# Reading a minibinder interface, swap by swap

Target, a DUF4440 domain-containing protein from Streptococcus: MNKSNSSANQTSSTETGVELGQIESNKTDLSKEDQEAIIARYEELQQALIDQNIPKLKQLLPDDYIAVHITGRRQTKEEWLNDIDNGDMRYFHFTDLHYSLSQKGNRVQLGIRQRITANIYGSEGTWSIPGTRVFEKQGGEWQIVG

Starting design, an 87-residue minibinder: MKILIKIIKKIIEILQAQMNYYSDKMANLTIKYNEYKYLTEDDDDEDEEVKKYTYNFYKEFNTTYLLPYLFLSIQSFILKKILKKLQ

Predicted structure:
Amino acid sequence: MNKSNSSANQTSSTETGVELGQIESNKTDLSKEDQEAIIARYEELQQALIDQNIPKLKQLLPDDYIAVHITGRRQTKEEWLNDIDNGDMRYFHFTDLHYSLSQKGNRVQLGIRQRITANIYGSEGTWSIPGTRVFEKQGGEWQIVG
Amino acid sequence: MKILIKIIKKIIEILQAQMNYYSDKMANLTIKYNEYKYLTEDDDDEDEEVKKYTYNFYKEFNTTYLLPYLFLSIQSFILKKILKKLQ
Repeated sequence: MNKSNSSANQTSSTETGVELGQIESNKTDLSKEDQEAIIARYEELQQALIDQNIPKLKQLLPDDYIAVHITGRRQTKEEWLNDIDNGDMRYFHFTDLHYSLSQKGNRVQLGIRQRITANIYGSEGTWSIPGTRVFEKQGGEWQIVG
Repeated sequence: MKILIKIIKKIIEILQAQMNYYSDKMANLTIKYNEYKYLTEDDDDEDEEVKKYTYNFYKEFNTTYLLPYLFLSIQSFILKKILKKLQ
């Protein structure tokens, strides 16, 4: 409760801005710093979606990225970014975020439980939508690989 | 008539709050299932524990959360249709 107020009301804040208390499950041997870095990378993606920041989205996502939507529809990276750029998939807010971490080899799956406020092809709403992203550490940095 | 409209709007509010509860539960169950699938991806699909987990997930998802959600959504739809006719 005081954690968001602490970043606003106190002179100190965490470097990542991420609270590990939002992690509901951790099946990894990662350090706290690595856990925070993965979540920070994901939240960087969220902010780029909100901002419709296409150059940043291209940087954050692998070339072969496939967006899989709740309907089962699959979009290539280019197709999804075009829909974000033209406003057909417009993301406004990501709230009530809870995370799970699962490790297999050198990859970590981030499970995300959240509420998404968006306008998707003219349908505006707030939905409870589960998501997943897979991360791999490359050159000292956690990168989205799926 | 004005009071009736207020009552219908309040009931719709309550139904939407209940629907949010069930959708949050479905999302949480889905995350746990996706975690399990990721950690057991290399296991034999015929493994009895994997099959049991998958069966239990769909049973709980469908019967405990999805079915009540659908009943609430039908009630909400009907009340919204009635509200439209009254306004």

The site lay mainly on the target's β-strands, including S102, K104, Q109, R113, R115 and T132, together with P130 in a loop. The binder laid its first helix across this surface.

Nothing was measured experimentally: all structures and binding effects were computed. Each candidate carried one or more swaps in the binder and was compared with the reference, the best design up to that point.

## 1. L39→E

Relative to the starting reference, L39→E was likely detrimental to binding. The binder's L39, in the first helix, had rested against the target's S102. With glutamate there, the complex could not be modelled reliably. A charge may have been awkward in this particular setting, and the swap was dropped.

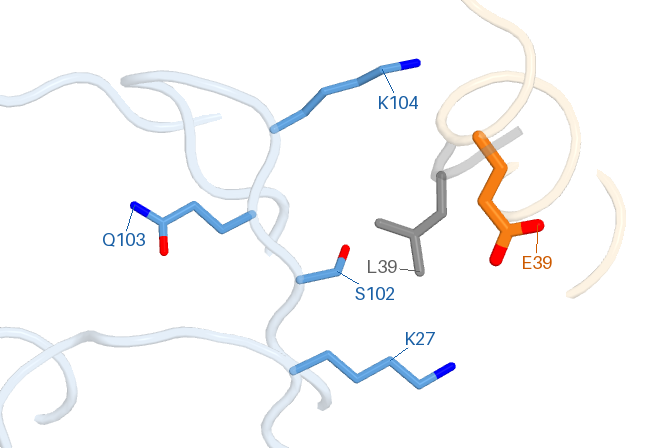
L39→E near the target's S102 and K104, with the old side chain gray, the new one orange and target residues blue. These views use one predicted model apiece and draw its polar contacts as dashes; some don't hold up in repeat predictions, and the text doesn't count them.

## 2. D24→N

The D24→N variant's engagement with the target likely faded. The binder's D24, earlier in that helix, had formed a salt bridge with the target's R115 and a hydrogen bond to its S128. Asparagine has a similar shape but no charge, so lost electrostatic attraction may explain why no dependable placement emerged. Aspartate stayed.

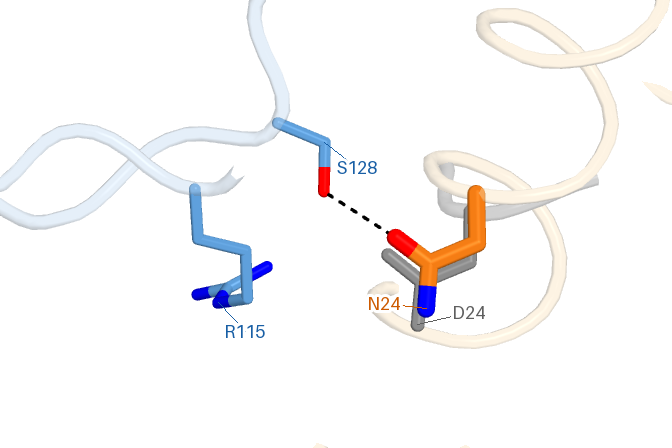
D24→N with the target's R115 and S128.

## 3. N34→R

With N34→R, the modelled complex seemed more tightly bound. The binder's backbone here kept its hydrogen bond to the target's Q109. Where asparagine had simply touched the target's T132, the longer arginine hydrogen-bonded to it, a plausible source of the gain. This candidate became the reference.

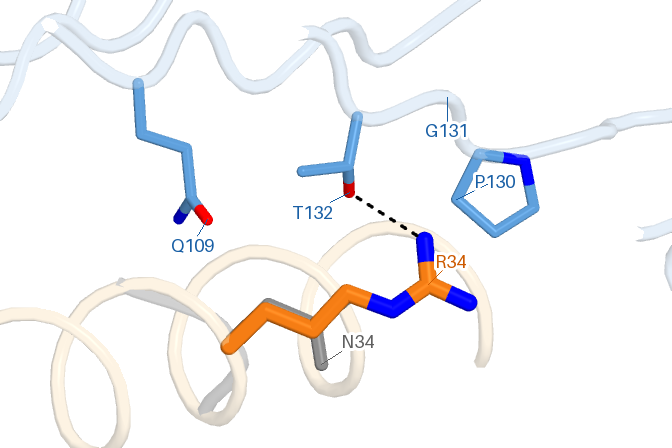
N34→R beside the target's Q109 and T132.

## 4. N28→D/I31→T/Y38→Q

Next came N28→D/I31→T/Y38→Q, which greatly diminished predicted binding. Along the first helix, N28 had touched the target's R113, I31 its G111, I112, R113 and P130, and Y38 its S102, K104 and Q109. The candidate had no trustworthy binding mode and was discarded. Losing nonpolar surface may have hurt, but no swap could be blamed individually.

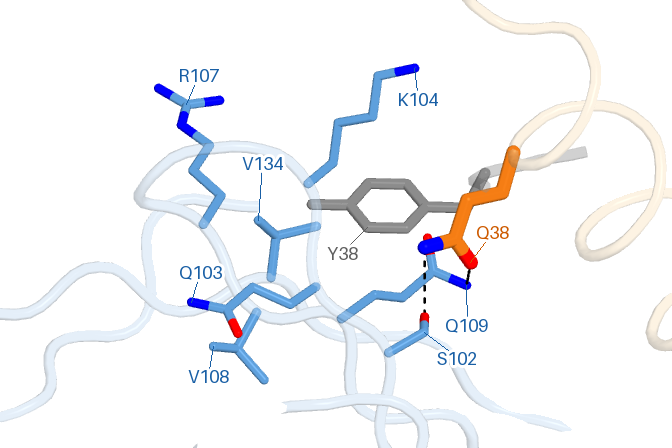
Y38→Q facing the target's S102, K104 and Q109.

## 5. Y38→F

Judged against the reference, the Y38→F variant's predicted hold was firmer. Phenylalanine kept tyrosine's contacts and added the target's Q103, R107 and V108. Without the hydroxyl, the ring probably settled more fully onto the strands. The binder's E41 also gained a salt bridge with the target's R107, while the binder's I31 lost touch with the target's R113. The swap was carried forward.

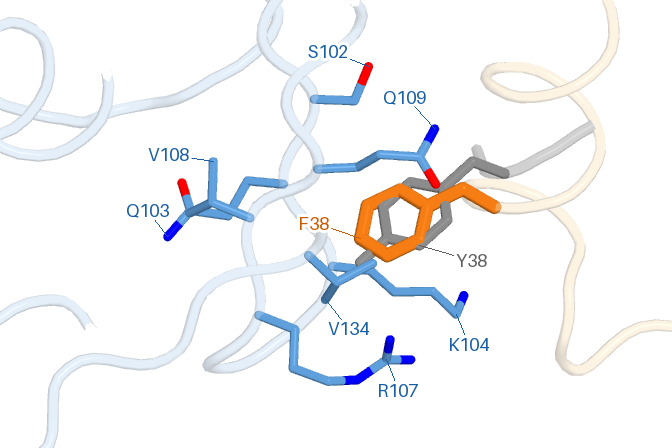
Y38→F over the target's S102–K104 and R107–Q109.

## 6. I31→M

I31→M was likely detrimental to binding and was not kept. Like isoleucine, methionine met the target's G111, I112 and P130, and it also reached G131. The binder's E35 even gained a hydrogen bond to the target's S102. These contacts did not explain the decline, although immobilizing a more flexible side chain may have carried a cost.

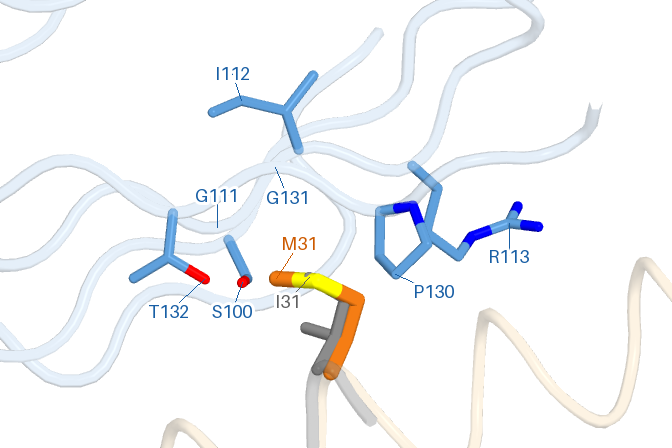
I31→M among the target's G111, I112, P130 and G131.

## 7. L39→I

The L39→I variant's engagement likely remained steady. Isoleucine lost leucine's contact with the target's S102 but preserved the backbone hydrogen bond to its K104. Elsewhere, the binder's F38 reached the target's V134, and the binder's R34 lost its bond to the target's T132. These changes may have balanced out, and the reference stood.

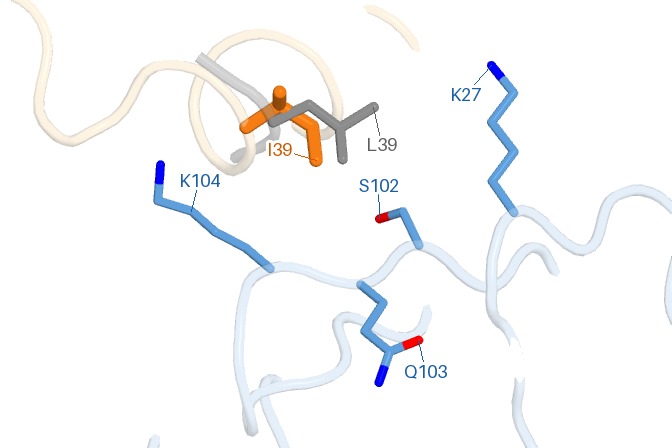
L39→I beside the target's S102 and K104.

## 8. E41→Q

With E41→Q, the modelled complex seemed about as tightly bound. In the loop after the first helix, glutamine still lay against the target's K104 but could not retain glutamate's salt bridge to its R107. That ion pair apparently added little, as is common where water competes. Glutamate was retained.

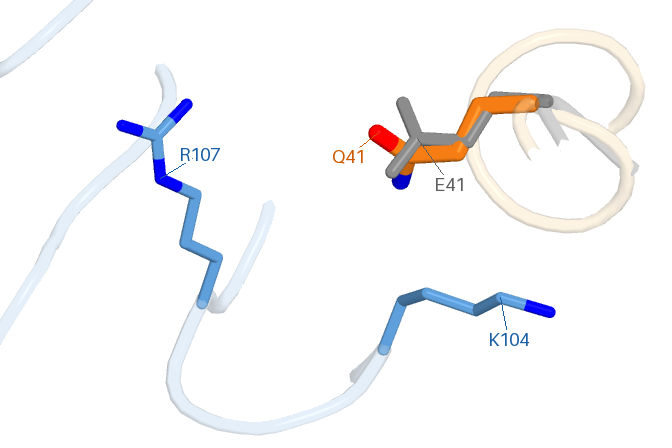
E41→Q with the target's K104 and R107.

## 9. F38→D

F38→D sharply diminished predicted binding. The binder's ring had covered the target's S102–K104 and R107–Q109, and with aspartate no credible complex formed. Despite the nearby lysine and arginine, this patch seemed to need broad coverage more than an opposite charge. The reference was unchanged.

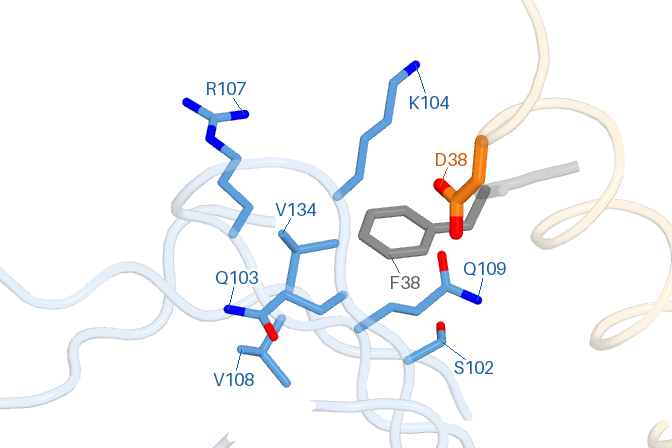
F38→D amid the target's K104, R107 and Q109.

## 10. S23→M/N28→A/F61→H

The S23→M/N28→A/F61→H variant's predicted hold was firmer, and it became the reference. In the first helix, S23 had only grazed the target's R115 and S128, whereas methionine lay against its W127 and S128. Alanine at binder position 28 largely gave up contact with the target's R113. Position 61, in the second helix, made no steady contact before or after. Methionine suits an aromatic neighbour, but its contribution was not isolated.

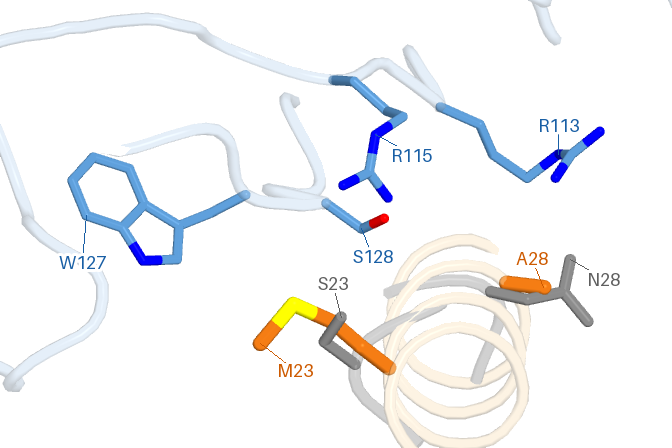
S23→M and N28→A near the target's R113, R115, W127 and S128.

## 11. I31→A/R34→N/L39→E

I31→A/R34→N/L39→E was likely highly detrimental to binding and was set aside. Alanine kept contact only with the target's P130. Asparagine bonded to the target's T132, but the backbone bond to its Q109 disappeared. Glutamate lost the target's S102 while keeping the backbone bond to its K104.

The binder also shifted, bringing its M23 onto the target's I70 and I129 and breaking its D24's links to the target's R115 and S128. The new contacts apparently did not compensate.

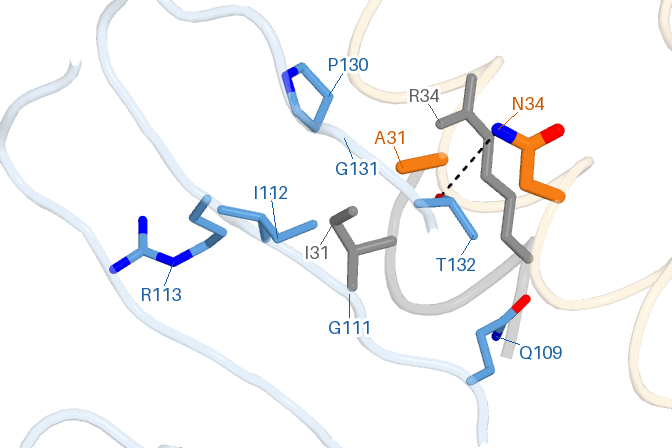
I31→A and R34→N by the target's Q109, P130 and T132.

## 12. I31→A

The I31→A variant's engagement likely faded steeply. Alanine again touched the target's P130 but not its G111 or I112. Binder residues 23 and 24 also suffered: the methionine left the target's W127 and S128 for I70, and the aspartate lost its salt bridge to the target's R115. In this arrangement, isoleucine's bulk seemed to keep the helix seated, and it stayed.

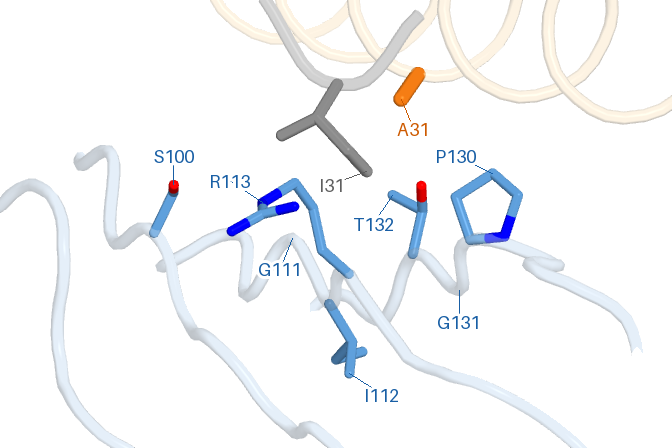
I31→A opposite the target's G111, I112 and P130.

## 13. F38→T

With F38→T, the modelled complex seemed far more loosely bound, and the binder's position became uncertain. Threonine, small and polar, probably could not replace the ring's spread from the target's S102 to Q109. The swap was rejected.

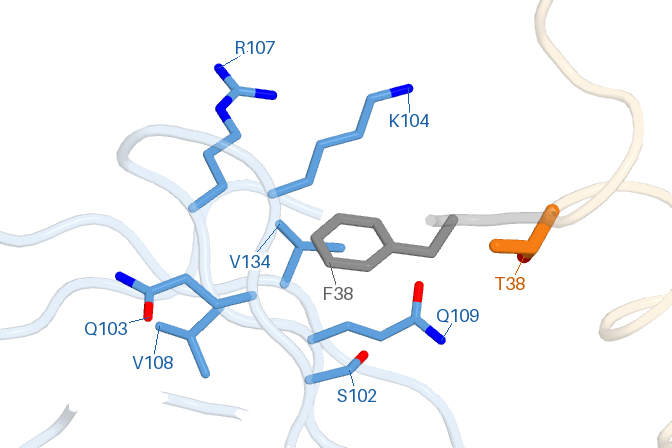
F38→T above the target's S102, K104 and Q109.

## 14. F38→V

F38→V also greatly diminished predicted binding, leaving no convincing placement on the target. Valine is nonpolar, so hydrophobicity alone appeared insufficient. The patch probably needed the ring's size and flatness, and valine's branching also suits helices poorly. Phenylalanine remained.

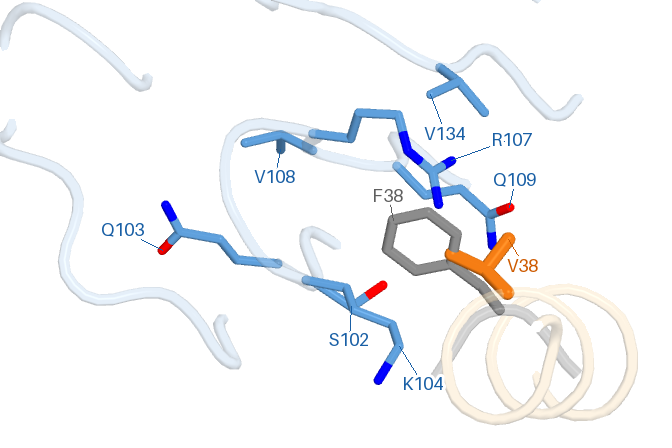
F38→V, laid onto the earlier design's pose, with the target's S102, R107 and Q109.

## 15. A27→V/I31→T/E35→N

The A27→V/I31→T/E35→N variant's predicted hold was much looser, and it was discarded. The binder's A27 and I31 had both met the target's P130, while its E35 had touched the target's S102 and formed a salt bridge with the target's K27. No reliable complex was obtained. Crowding, added polarity or lost charge could each have contributed.

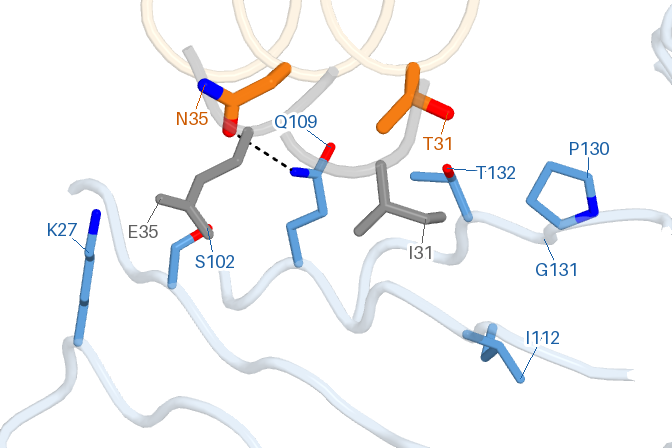
I31→T and E35→N near the target's K27, S102 and P130.

## 16. D24→E

D24→E was likely neutral for binding, so the reference stood. The longer glutamate lost the salt bridge to the target's R115 and only brushed its S128, where aspartate had made a hydrogen bond. Since asparagine had fared worse, negative charge may have mattered more here than those exact bonds.

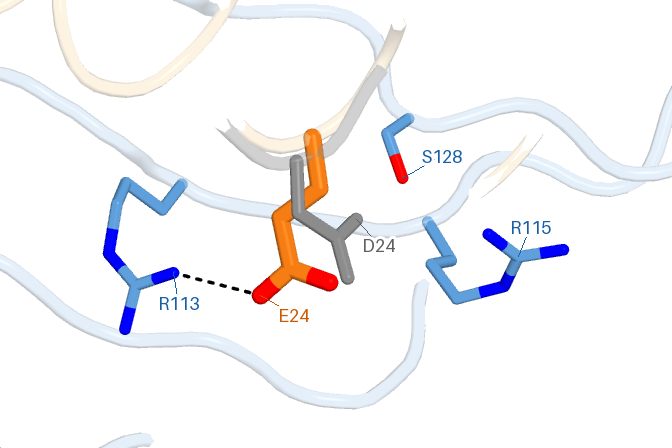
D24→E beside the target's R115 and S128.

## 17. D24→E/I31→A/R34→N/L39→E

The D24→E/I31→A/R34→N/L39→E variant's engagement likely intensified, making it the reference. The binder shifted, and its E24 lay against the target's W127 and S128, hydrogen-bonding to the S128 backbone. Its A31 met the target's P130 and G131, its N34 bonded to the target's T132, and its E39 kept the backbone bond to the target's K104. The binder's N20 gained a hydrogen bond to the target's W127, and its A27 moved from the target's P130 to I129.

Only D24→E separated this candidate from candidate 11. Neutral alone, it was thus decisive alongside the other swaps, perhaps because glutamate could reach partners in the shifted arrangement that aspartate could not.

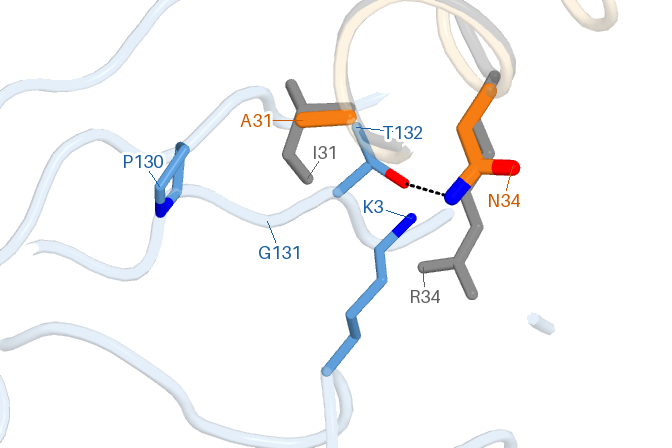
I31→A and R34→N, with the old binder laid onto the new pose, near the target's P130, G131 and T132.

## 18. Q16→E/E24→K/F38→K

With Q16→E/E24→K/F38→K, the modelled complex seemed far more loosely bound and had no well-defined arrangement. The binder's Q16 had only skimmed the target's S123, but its E24 had engaged the target's W127 and S128, and its F38 the strand patch, now including V134. Charge reversal and ring loss were both plausible causes. The swaps were dropped.

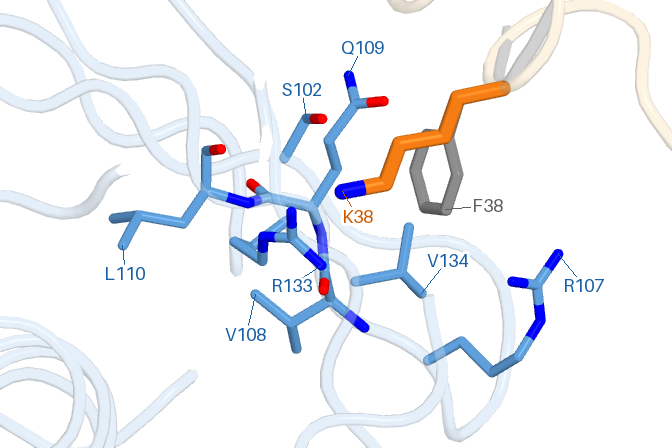
F38→K, laid onto the earlier design's pose, with the target's S102, R107, Q109 and V134.

## What this target wants

Candidate 17 was best overall, with far better predicted binding than the start and a confidently modelled interface.

Final design: MKILIKIIKKIIEILQAQMNYYMEKMAALTAKYNEYKFETEDDDDEDEEVKKYTYNFYKEHNTTYLLPYLFLSIQSFILKKILKKLQ

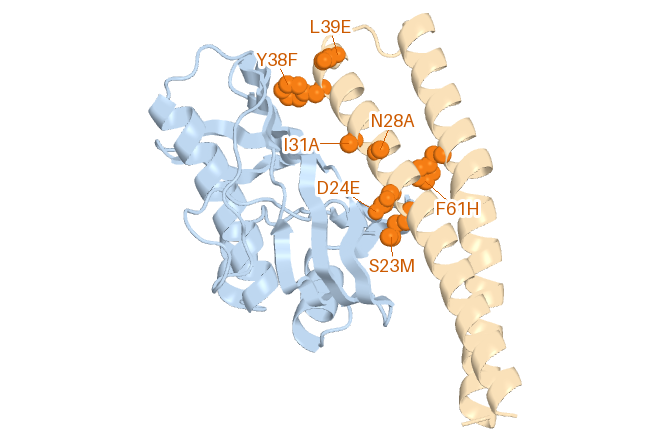
The final complex, with the target pale blue, the binder pale orange and side chains differing from the start as orange spheres.

Most clearly, the predictions favored an aromatic ring at binder position 38, preferably phenylalanine, covering the target's S102–K104, R107–Q109 and V134. Small or charged replacements fared badly. Around the target's W127 and S128, they favored an acidic residue at binder position 24, accompanied in the final design by N20 and M23. Removing that charge was unfavorable.

Between these anchors, binder position 31 needed a nonpolar side chain matched to the helix's placement over the target's P130. Isoleucine suited the original arrangement, while alanine succeeded only together with E24, N34 and E39. Position 34 did well as a hydrogen-bond partner for the target's T132.

At the edges, the binder's E41 and D42 paired with the target's R107 and K104, though the first pairing seemed dispensable, and its H61 and L66 met the target's I70–T71 loop. The predictions argued against shrinking position 31 or making position 39 acidic in isolation: those swaps were accommodated only in combination.